Researcher: A tyrosine stands on one helix of our target, the GntR-family transcriptional regulator YhcF from Bacteroidota, in a site that mixes nonpolar side chains with glutamates. The binder is a nanobody, numbered sequentially along its chain.

The target: MMHFENSSQAIYLQIVEYVCEQIIRGEWTEGEKIPSVRELGVALEVNPNTVMRSYEVLKNEQIIFDKRGIGNFVDLEGSERALRYLQKEFTSKALPQVFKTLYLLKMDLEDLKKPFDAFKKKYPTE

The starting binder: QVQLVESGGGLVQAGGSLRLSCAVSGRISSSYGLGWFRQAPGKEREFVATIILSANIKLYADSVKGRFTISRDTAKNMVFLQMNSLKIEDTALYYCAVVRHRRLRRLRFVFEALYWGQGTQVTVSS

The two are predicted to dock like this:
Amino acid sequence: MMHFENSSQAIYLQIVEYVCEQIIRGEWTEGEKIPSVRELGVALEVNPNTVMRSYEVLKNEQIIFDKRGIGNFVDLEGSERALRYLQKEFTSKALPQVFKTLYLLKMDLEDLKKPFDAFKKKYPTE
Amino acid sequence: QVQLVESGGGLVQAGGSLRLSCAVSGRISSSYGLGWFRQAPGKEREFVATIILSANIKLYADSVKGRFTISRDTAKNMVFLQMNSLKIEDTALYYCAVVRHRRLRRLRFVFEALYWGQGTQVTVSS
Repeated sequence: MMHFENSSQAIYLQIVEYVCEQIIRGEWTEGEKIPSVRELGVALEVNPNTVMRSYEVLKNEQIIFDKRGIGNFVDLEGSERALRYLQKEFTSKALPQVFKTLYLLKMDLEDLKKPFDAFKKKYPTE
Repeated sequence: QVQLVESGGGLVQAGGSLRLSCAVSGRISSSYGLGWFRQAPGKEREFVATIILSANIKLYADSVKGRFTISRDTAKNMVFLQMNSLKIEDTALYYCAVVRHRRLRRLRFVFEALYWGQGTQVTVSS
């Protein structure tokens, strides 16, 4: 079963993050055509209007662009912009919750160093 | 009608890699996927990965994400599962399948195998 990291987030933003992940992982490369609004809606069983809303966010962030009558494409700087988008979302939304938890548990940032170093050694390389 | 023939299973040491292949024949609705399930000794069959045919959307079980990659050769009508960083718990009979997915809420899915191949054994040793 697939699940998204921020499960309380609106579905159109989850789709934005899914698209960004495909781009940064190299599944969808710069200049490549991406699924149409209809195609992605069918595949993910999501209303086309929701996918449209997701694609508008991606276009506003210049991660993808539209060629009228042809489709949507990964921007030539799309991978870099997708990464920056995901970093901003992490630092503005996920990280404060981590900090709140550390504070309440009386933990310091230093306490995270060993667990993070161990995680990096286990994480499959790209 | 639909025929699925798996190959590529075998014995491999933990940390190693193996590539499974599936030859597909017959007509399959583009709203379905082609993918893999597995069944470990004494356990229920579980979903591993699928490619949804309408948009080539790839979905993975959490237990294999980052280690396994599903791919497709449309010209040869083949589906592949590249398995890297294999663990002892990946030992199972692996089935190629026609997969129906259904969204529960948000972007969470349940997966059902409509048709199965005969399976190919993957054994991971220490």

Modeller: That tyrosine is Y18. The binder's CDR2 lies against it and target A43, while CDR3 reaches the target around Q14 and E45. All structures and effects here come from comparing predicted interfaces, not from measurement. Each round builds on the best design so far, the reference.

Researcher: What does R to Q at position 103, in CDR3, do?

Modeller: Predicted binding is reduced. Glutamine keeps the hydrogen bonds with target E45 but no longer rests against V46. Arginine's reach, and its positive charge beside a glutamate, may both matter.

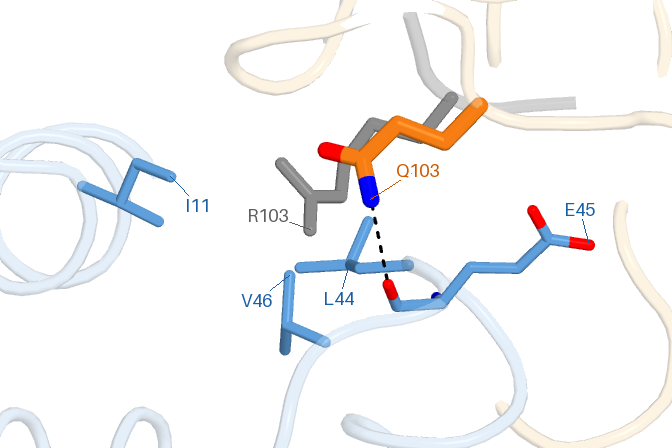
R to Q at position 103 near target E45 and V46, with the old side chain gray, the new one orange and target residues blue. These views use one predicted model apiece and draw its polar contacts as dashes; the text counts only contacts that most of the models share.

Researcher: And I to S at position 57 and L to P at 59, in CDR2, with R to M at 102, in CDR3?

Modeller: That is computed to be strongly unfavorable, and the binder cannot be placed reliably. I57 had covered target Y18, W28, L40 and A43, L59 met M2, and R102 grazed E45. Serine offers little nonpolar surface and proline can distort a backbone, so either could be responsible.

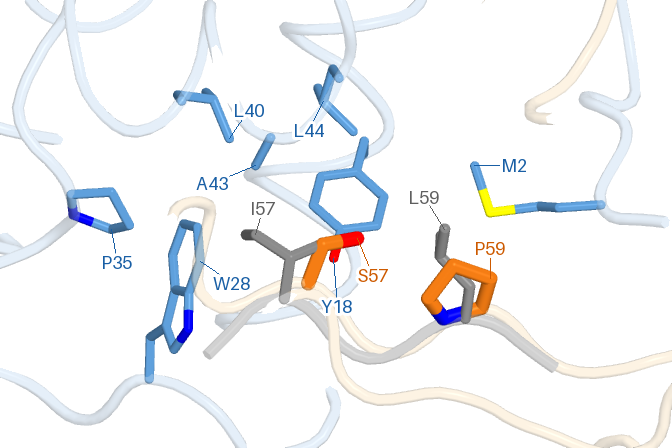
I to S at position 57 and L to P at 59, laid onto the earlier pose near target M2, Y18 and L40.

Researcher: What about R to K at position 103?

Modeller: It is predicted to bind more weakly, with an uncertain pose. Lysine keeps the charge, so charge alone seems insufficient. Arginine's broad, hydrogen-bonding tip may fit better beside target E45 and V46.

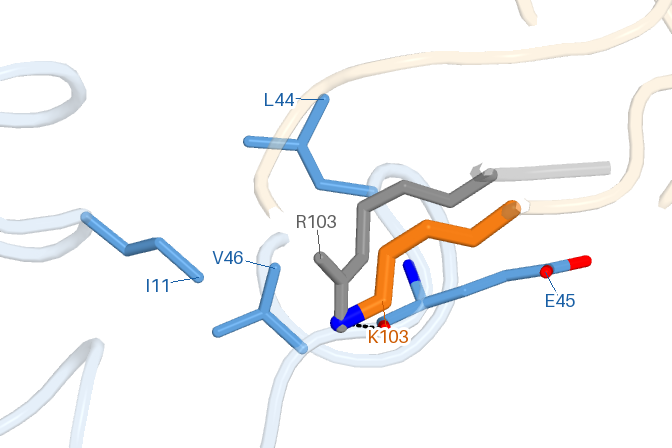
R to K at position 103 beside target L44, E45 and V46.

Researcher: Take I to W at position 52, in CDR2, with L to S at 107 and F to L at 109, in CDR3.

Modeller: Those are expected to hurt badly, and no dependable pose emerges. I52 sat on target A43, L107 on F4, I11, Q14 and I15, and F109 on L44. Tryptophan may crowd its spot while the other swaps remove nonpolar surface.

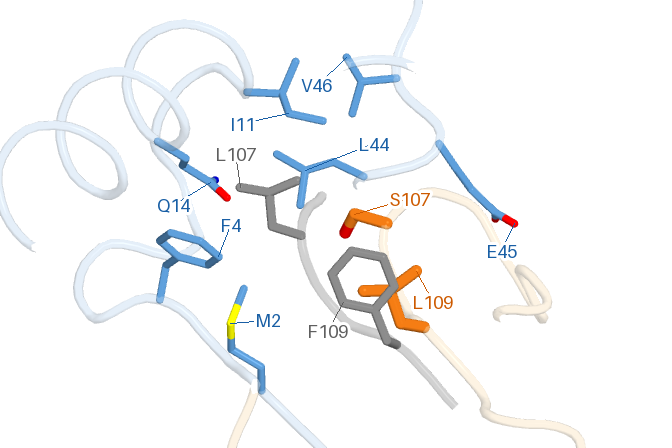
L to S at position 107 and F to L at 109, laid onto the earlier pose near target I11, Q14 and L44.

Researcher: How does S to V at position 54, in CDR2, fare?

Modeller: Predicted binding is improved, and this becomes the reference. Serine only brushed target E39 and A43, whereas valine's branched, nonpolar side chain settles against both and V42, probably filling spare room along that helix. Elsewhere, binder R103 gains a hydrogen bond to the target's L44 backbone and R106 meets Q14, though I57 leaves Y18 and W28.

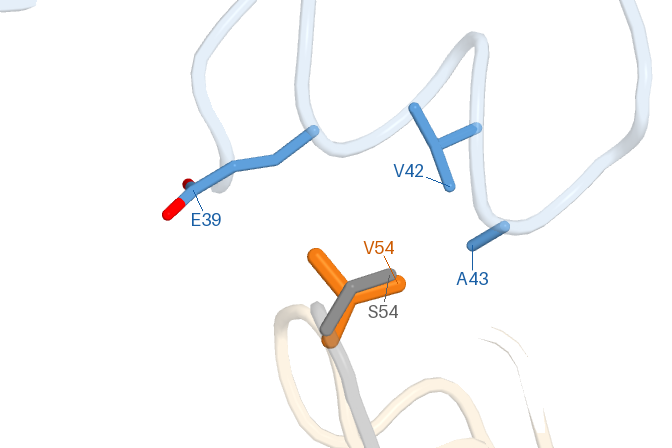
S to V at position 54 with target E39, V42 and A43.

Researcher: And I to V at position 52, R to K at 106 in CDR3, and L to F at 107?

Modeller: Predicted binding is essentially unchanged, so the reference stays. Valine still meets target A43, and lysine bonds to the backbone of Q9 instead of S7. Phenylalanine covers what leucine did, target I11, Q14, I15, Y18 and L44, without the backbone hydrogen bond to Q14. Each swap preserves its chemical class, which may explain the tolerance.

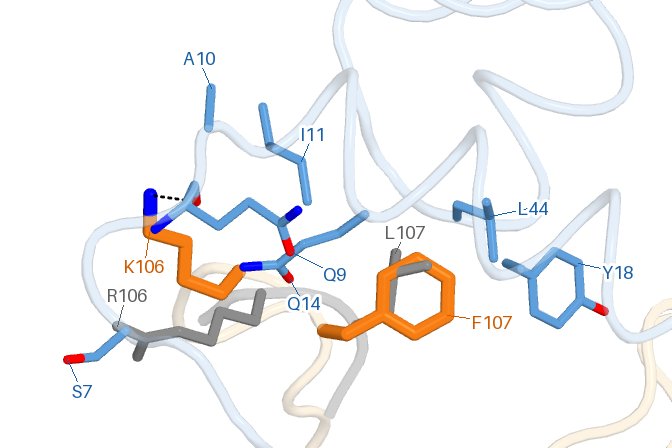
L to F at position 107 and R to K at 106 near target S7, Q9, Q14 and Y18.

Researcher: What of I to L at position 52, I to E at 57 and L to A at 107?

Modeller: The set is predicted to be highly deleterious, leaving the binder's placement unclear. Glutamate brings a charge to where I57 met target L40 and A43, and alanine is probably too short for the patch L107 covered. The share of the swap at 52 cannot be separated.

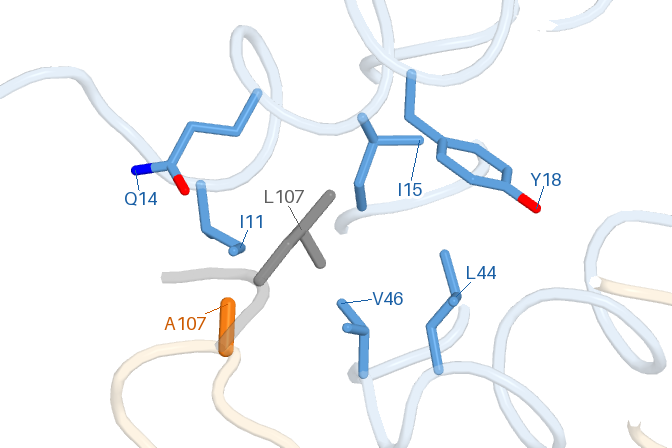
L to A at position 107, laid onto the earlier pose near target Q14, I15 and L44.

Researcher: Consider K to Y at position 58, in CDR2, with R to I at 103 and F to V at 109.

Modeller: Predicted binding is greatly reduced, with no trustworthy pose. Tyrosine cannot replace the salt bridge from K58 to target E27, nor isoleucine the side-chain hydrogen bonds from R103 to the target backbone at L44 and E45. Valine also has less reach toward L44.

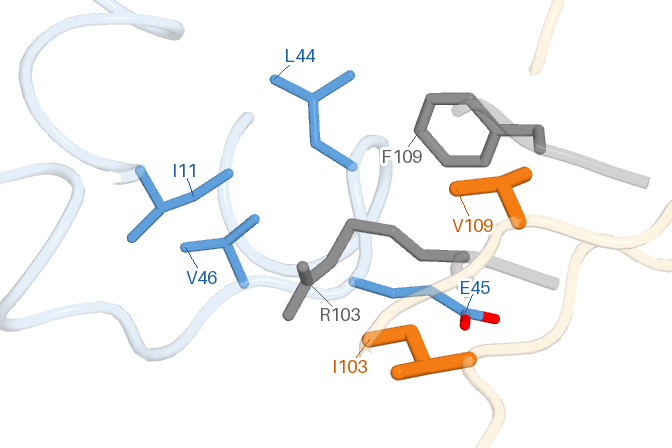
R to I at position 103 and F to V at 109, laid onto the earlier pose near target L44, E45 and V46.

Researcher: And R to N at position 108, in CDR3?

Modeller: It is predicted to be neutral and is not kept. The salt bridge to target E5 disappears, as does the packing of binder R106 against S7. That charge pair apparently adds little, as is common when water competes for both partners.

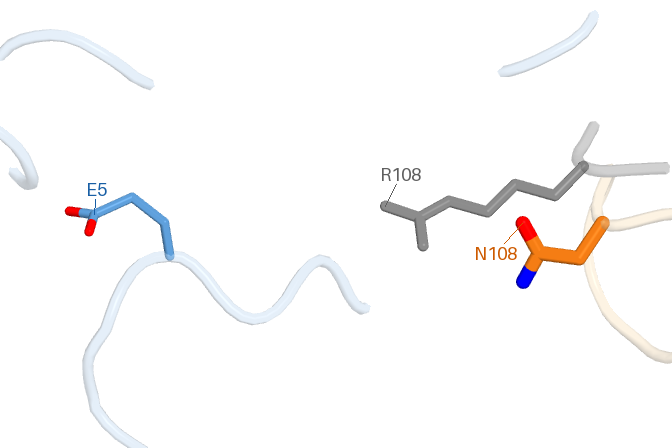
R to N at position 108 with target E5.

Researcher: What does S to T at position 31, in CDR1, do?

Modeller: Predicted binding stays about level, and the reference stands. Either residue only skims target V42. Binder R103 loses its bond to target L44, and R106 its packing on S7, at no evident cost.

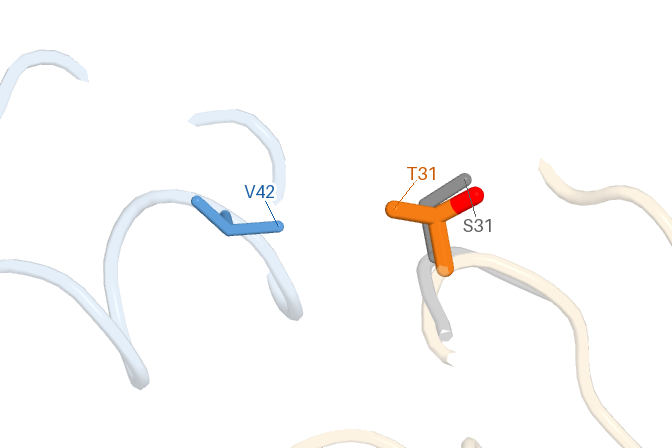
S to T at position 31 with target V42.

Researcher: How about I to V at position 57, K to R at 58 and R to G at 106?

Modeller: This design is predicted to bind more tightly and becomes the reference. V57 reaches target Y18 as well as L40 and A43. R58 keeps the salt bridge to target E27, lies against it and bonds to its backbone, while its own backbone bonds to Y18. Binder L59 now meets Y18 too, and framework Y60 engages target R25 and E27.

Meanwhile, G106 gives up arginine's hold on target S7 and Q14, R103 loses its bond to L44, and L107 leaves I11. The closer fit around CDR2 plausibly outweighs these losses, but no single swap can take the credit.

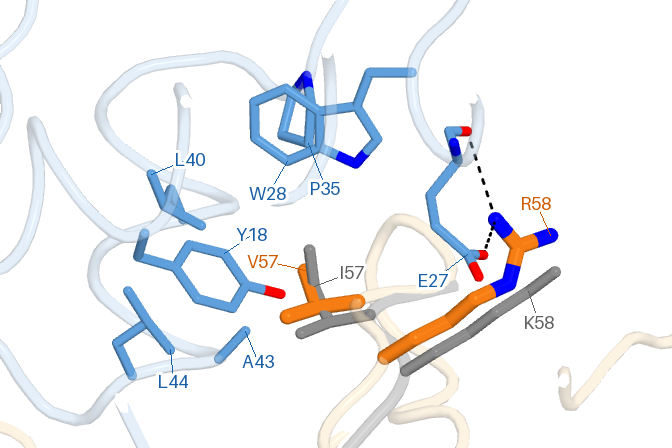
I to V at position 57 and K to R at 58 near target Y18, E27, L40 and A43.

Researcher: Take I to W at position 52, V to P at 54 and R to W at 108.

Modeller: Together they are computed to be very unfavorable, and the pose is unresolved. I52 and V54 both rested on the target helix carrying A43, where a bulky ring or a rigid proline may fit poorly. R108 had no consistent contact to lose in this reference.

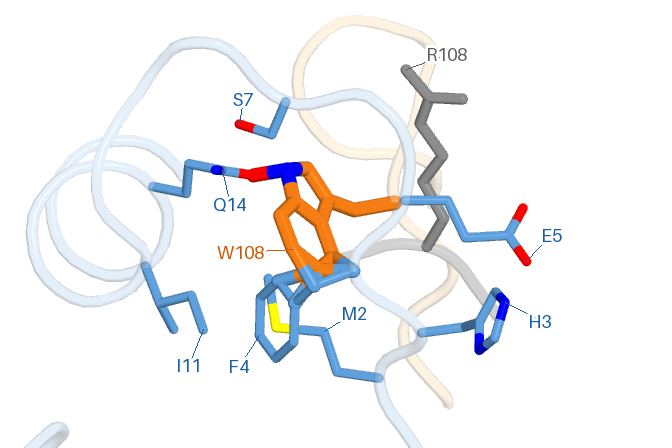
R to W at position 108 near target F4, E5 and S7.

Researcher: And R to Y at position 102, R to E at 103 and F to L at 109?

Modeller: The variant is predicted to bind far more weakly, with no reliable placement. R103 had bonded to target E45, which a glutamate would probably repel. Changing the contact of F109 with target L44, or the faint one of R102 with E45, could also contribute.

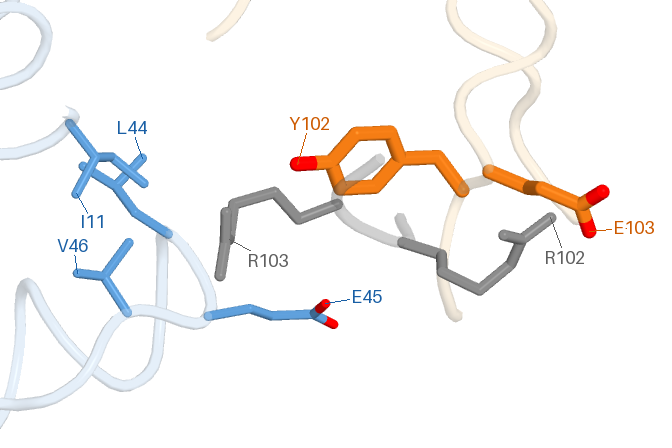
R to E at position 103 and R to Y at 102, laid onto the earlier pose near target E45 and V46.

Researcher: What about S to T at position 31 with V to E at 110 and E to R at 112, both in CDR3?

Modeller: The combination is expected to help, and all three enter the reference. The contacts do not explain why: T31 gains only a glancing touch on target V42, and positions 110 and 112 make no stable target contact before or after. The swap at 31 was predicted to be neutral in an earlier round, so an indirect effect on CDR3 is possible.

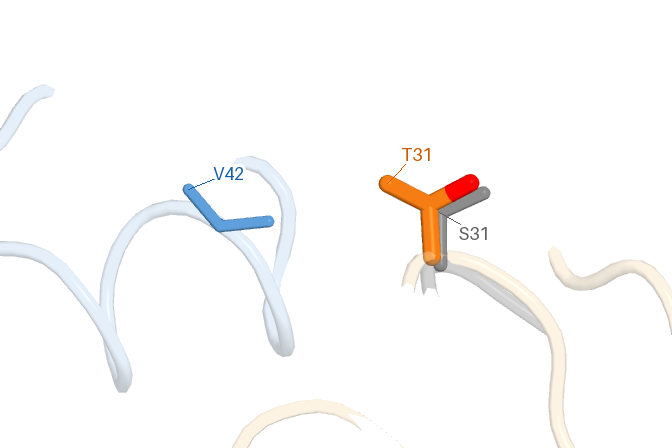
S to T at position 31 beside target V42.

Researcher: Consider V to G at position 54, R to Y at 102 and F to I at 109.

Modeller: Predicted binding is sharply reduced, and no clear pose remains. Glycine removes the side chain that lay on target E39 and A43, and isoleucine replaces the ring on L44. R102 hardly met target E45, though it might influence the loop's shape.

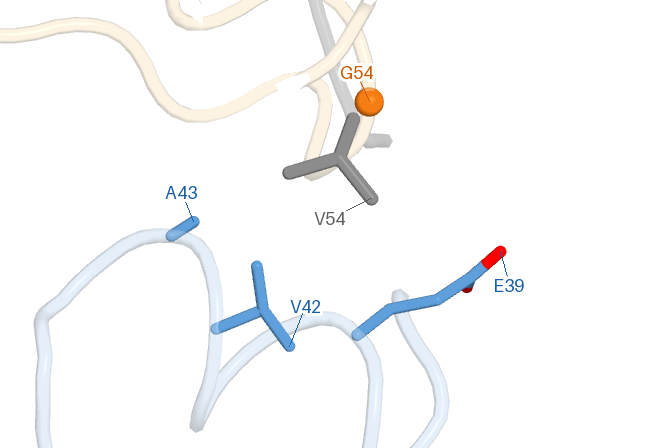
V to G at position 54, laid onto the earlier pose near target E39, V42 and A43.

Researcher: And R to L at position 58, G to S at 106 and R to L at 108?

Modeller: That round is predicted to be deleterious. L58 keeps the backbone bond to target Y18 and still touches E27, but cannot hydrogen-bond to it as arginine did. Binder Y60 also loses E27, V57 loses L40, and the salt bridge from 108 to E5, present in this reference, goes. A new bond from S106 to target Q14 apparently does not compensate.

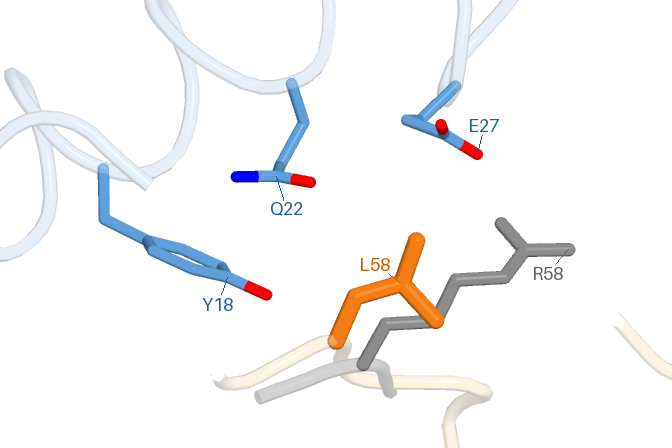
R to L at position 58 with target Y18, Q22 and E27.

Researcher: How do I to L at position 52, G to R at 106 and L to I at 107 fare?

Modeller: They are expected to hurt severely, with the pose left in doubt. I52 met target A43, L107 met Q14, I15 and L44, and G106 only grazed I11 and Q14. Earlier references carried R106, so altered branching at 52 or 107 is a plausible cause, although arginine may no longer suit this fit.

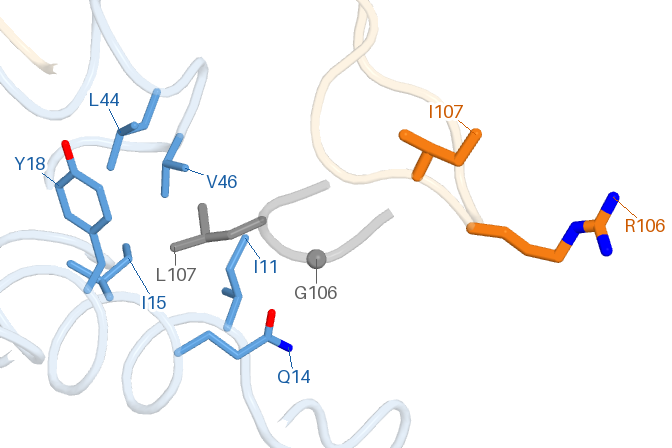
L to I at position 107 and G to R at 106, laid onto the earlier pose near target I11, Q14, I15 and L44.

Researcher: Which design comes out best overall?

Modeller: The one carrying T31, V54, V57, R58, G106, E110 and R112. Its predicted binding is much improved over the start, and its interface is modelled with confidence.

Its sequence: QVQLVESGGGLVQAGGSLRLSCAVSGRISSTYGLGWFRQAPGKEREFVATIILVANVRLYADSVKGRFTISRDTAKNMVFLQMNSLKIEDTALYYCAVVRHRRLRGLRFEFRALYWGQGTQVTVSS

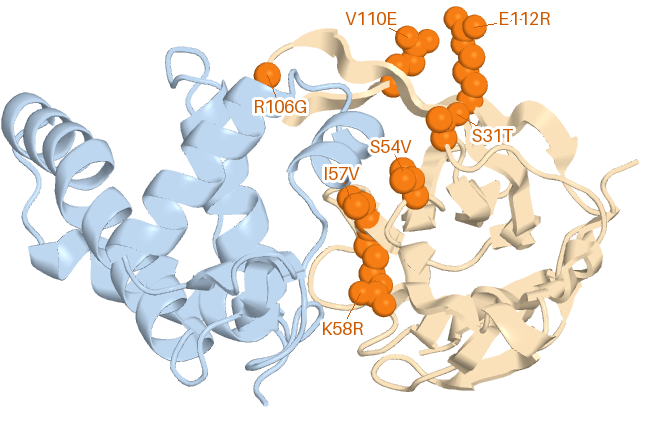
The whole final complex, with the target pale blue, the binder pale orange and side chains that differ from the start as orange spheres.

Researcher: So what does this target want from a binder?

Modeller: In CDR2, the predictions favor compact, branched nonpolar side chains against target A43 and its neighbours: isoleucine or valine at 52 and 57, and valine at 54, the only gain traced to a single swap. Beside target Y18 and E27, they favor arginine at 58, supported by binder Y60. In CDR3, they favor arginine at 103 against target E45 and V46, leucine or perhaps phenylalanine at 107 over Q14 and I15, and phenylalanine at 109 on L44. Positions 106 and 108 appear able to do without arginine.

They disfavor replacing R103, even with lysine. On the weaker evidence of combined swaps, they also disfavor tryptophan or leucine at 52, glycine or proline at 54, polar residues at 57, nonpolar or aromatic ones at 58, small residues or isoleucine at 107, and losing the ring at 109.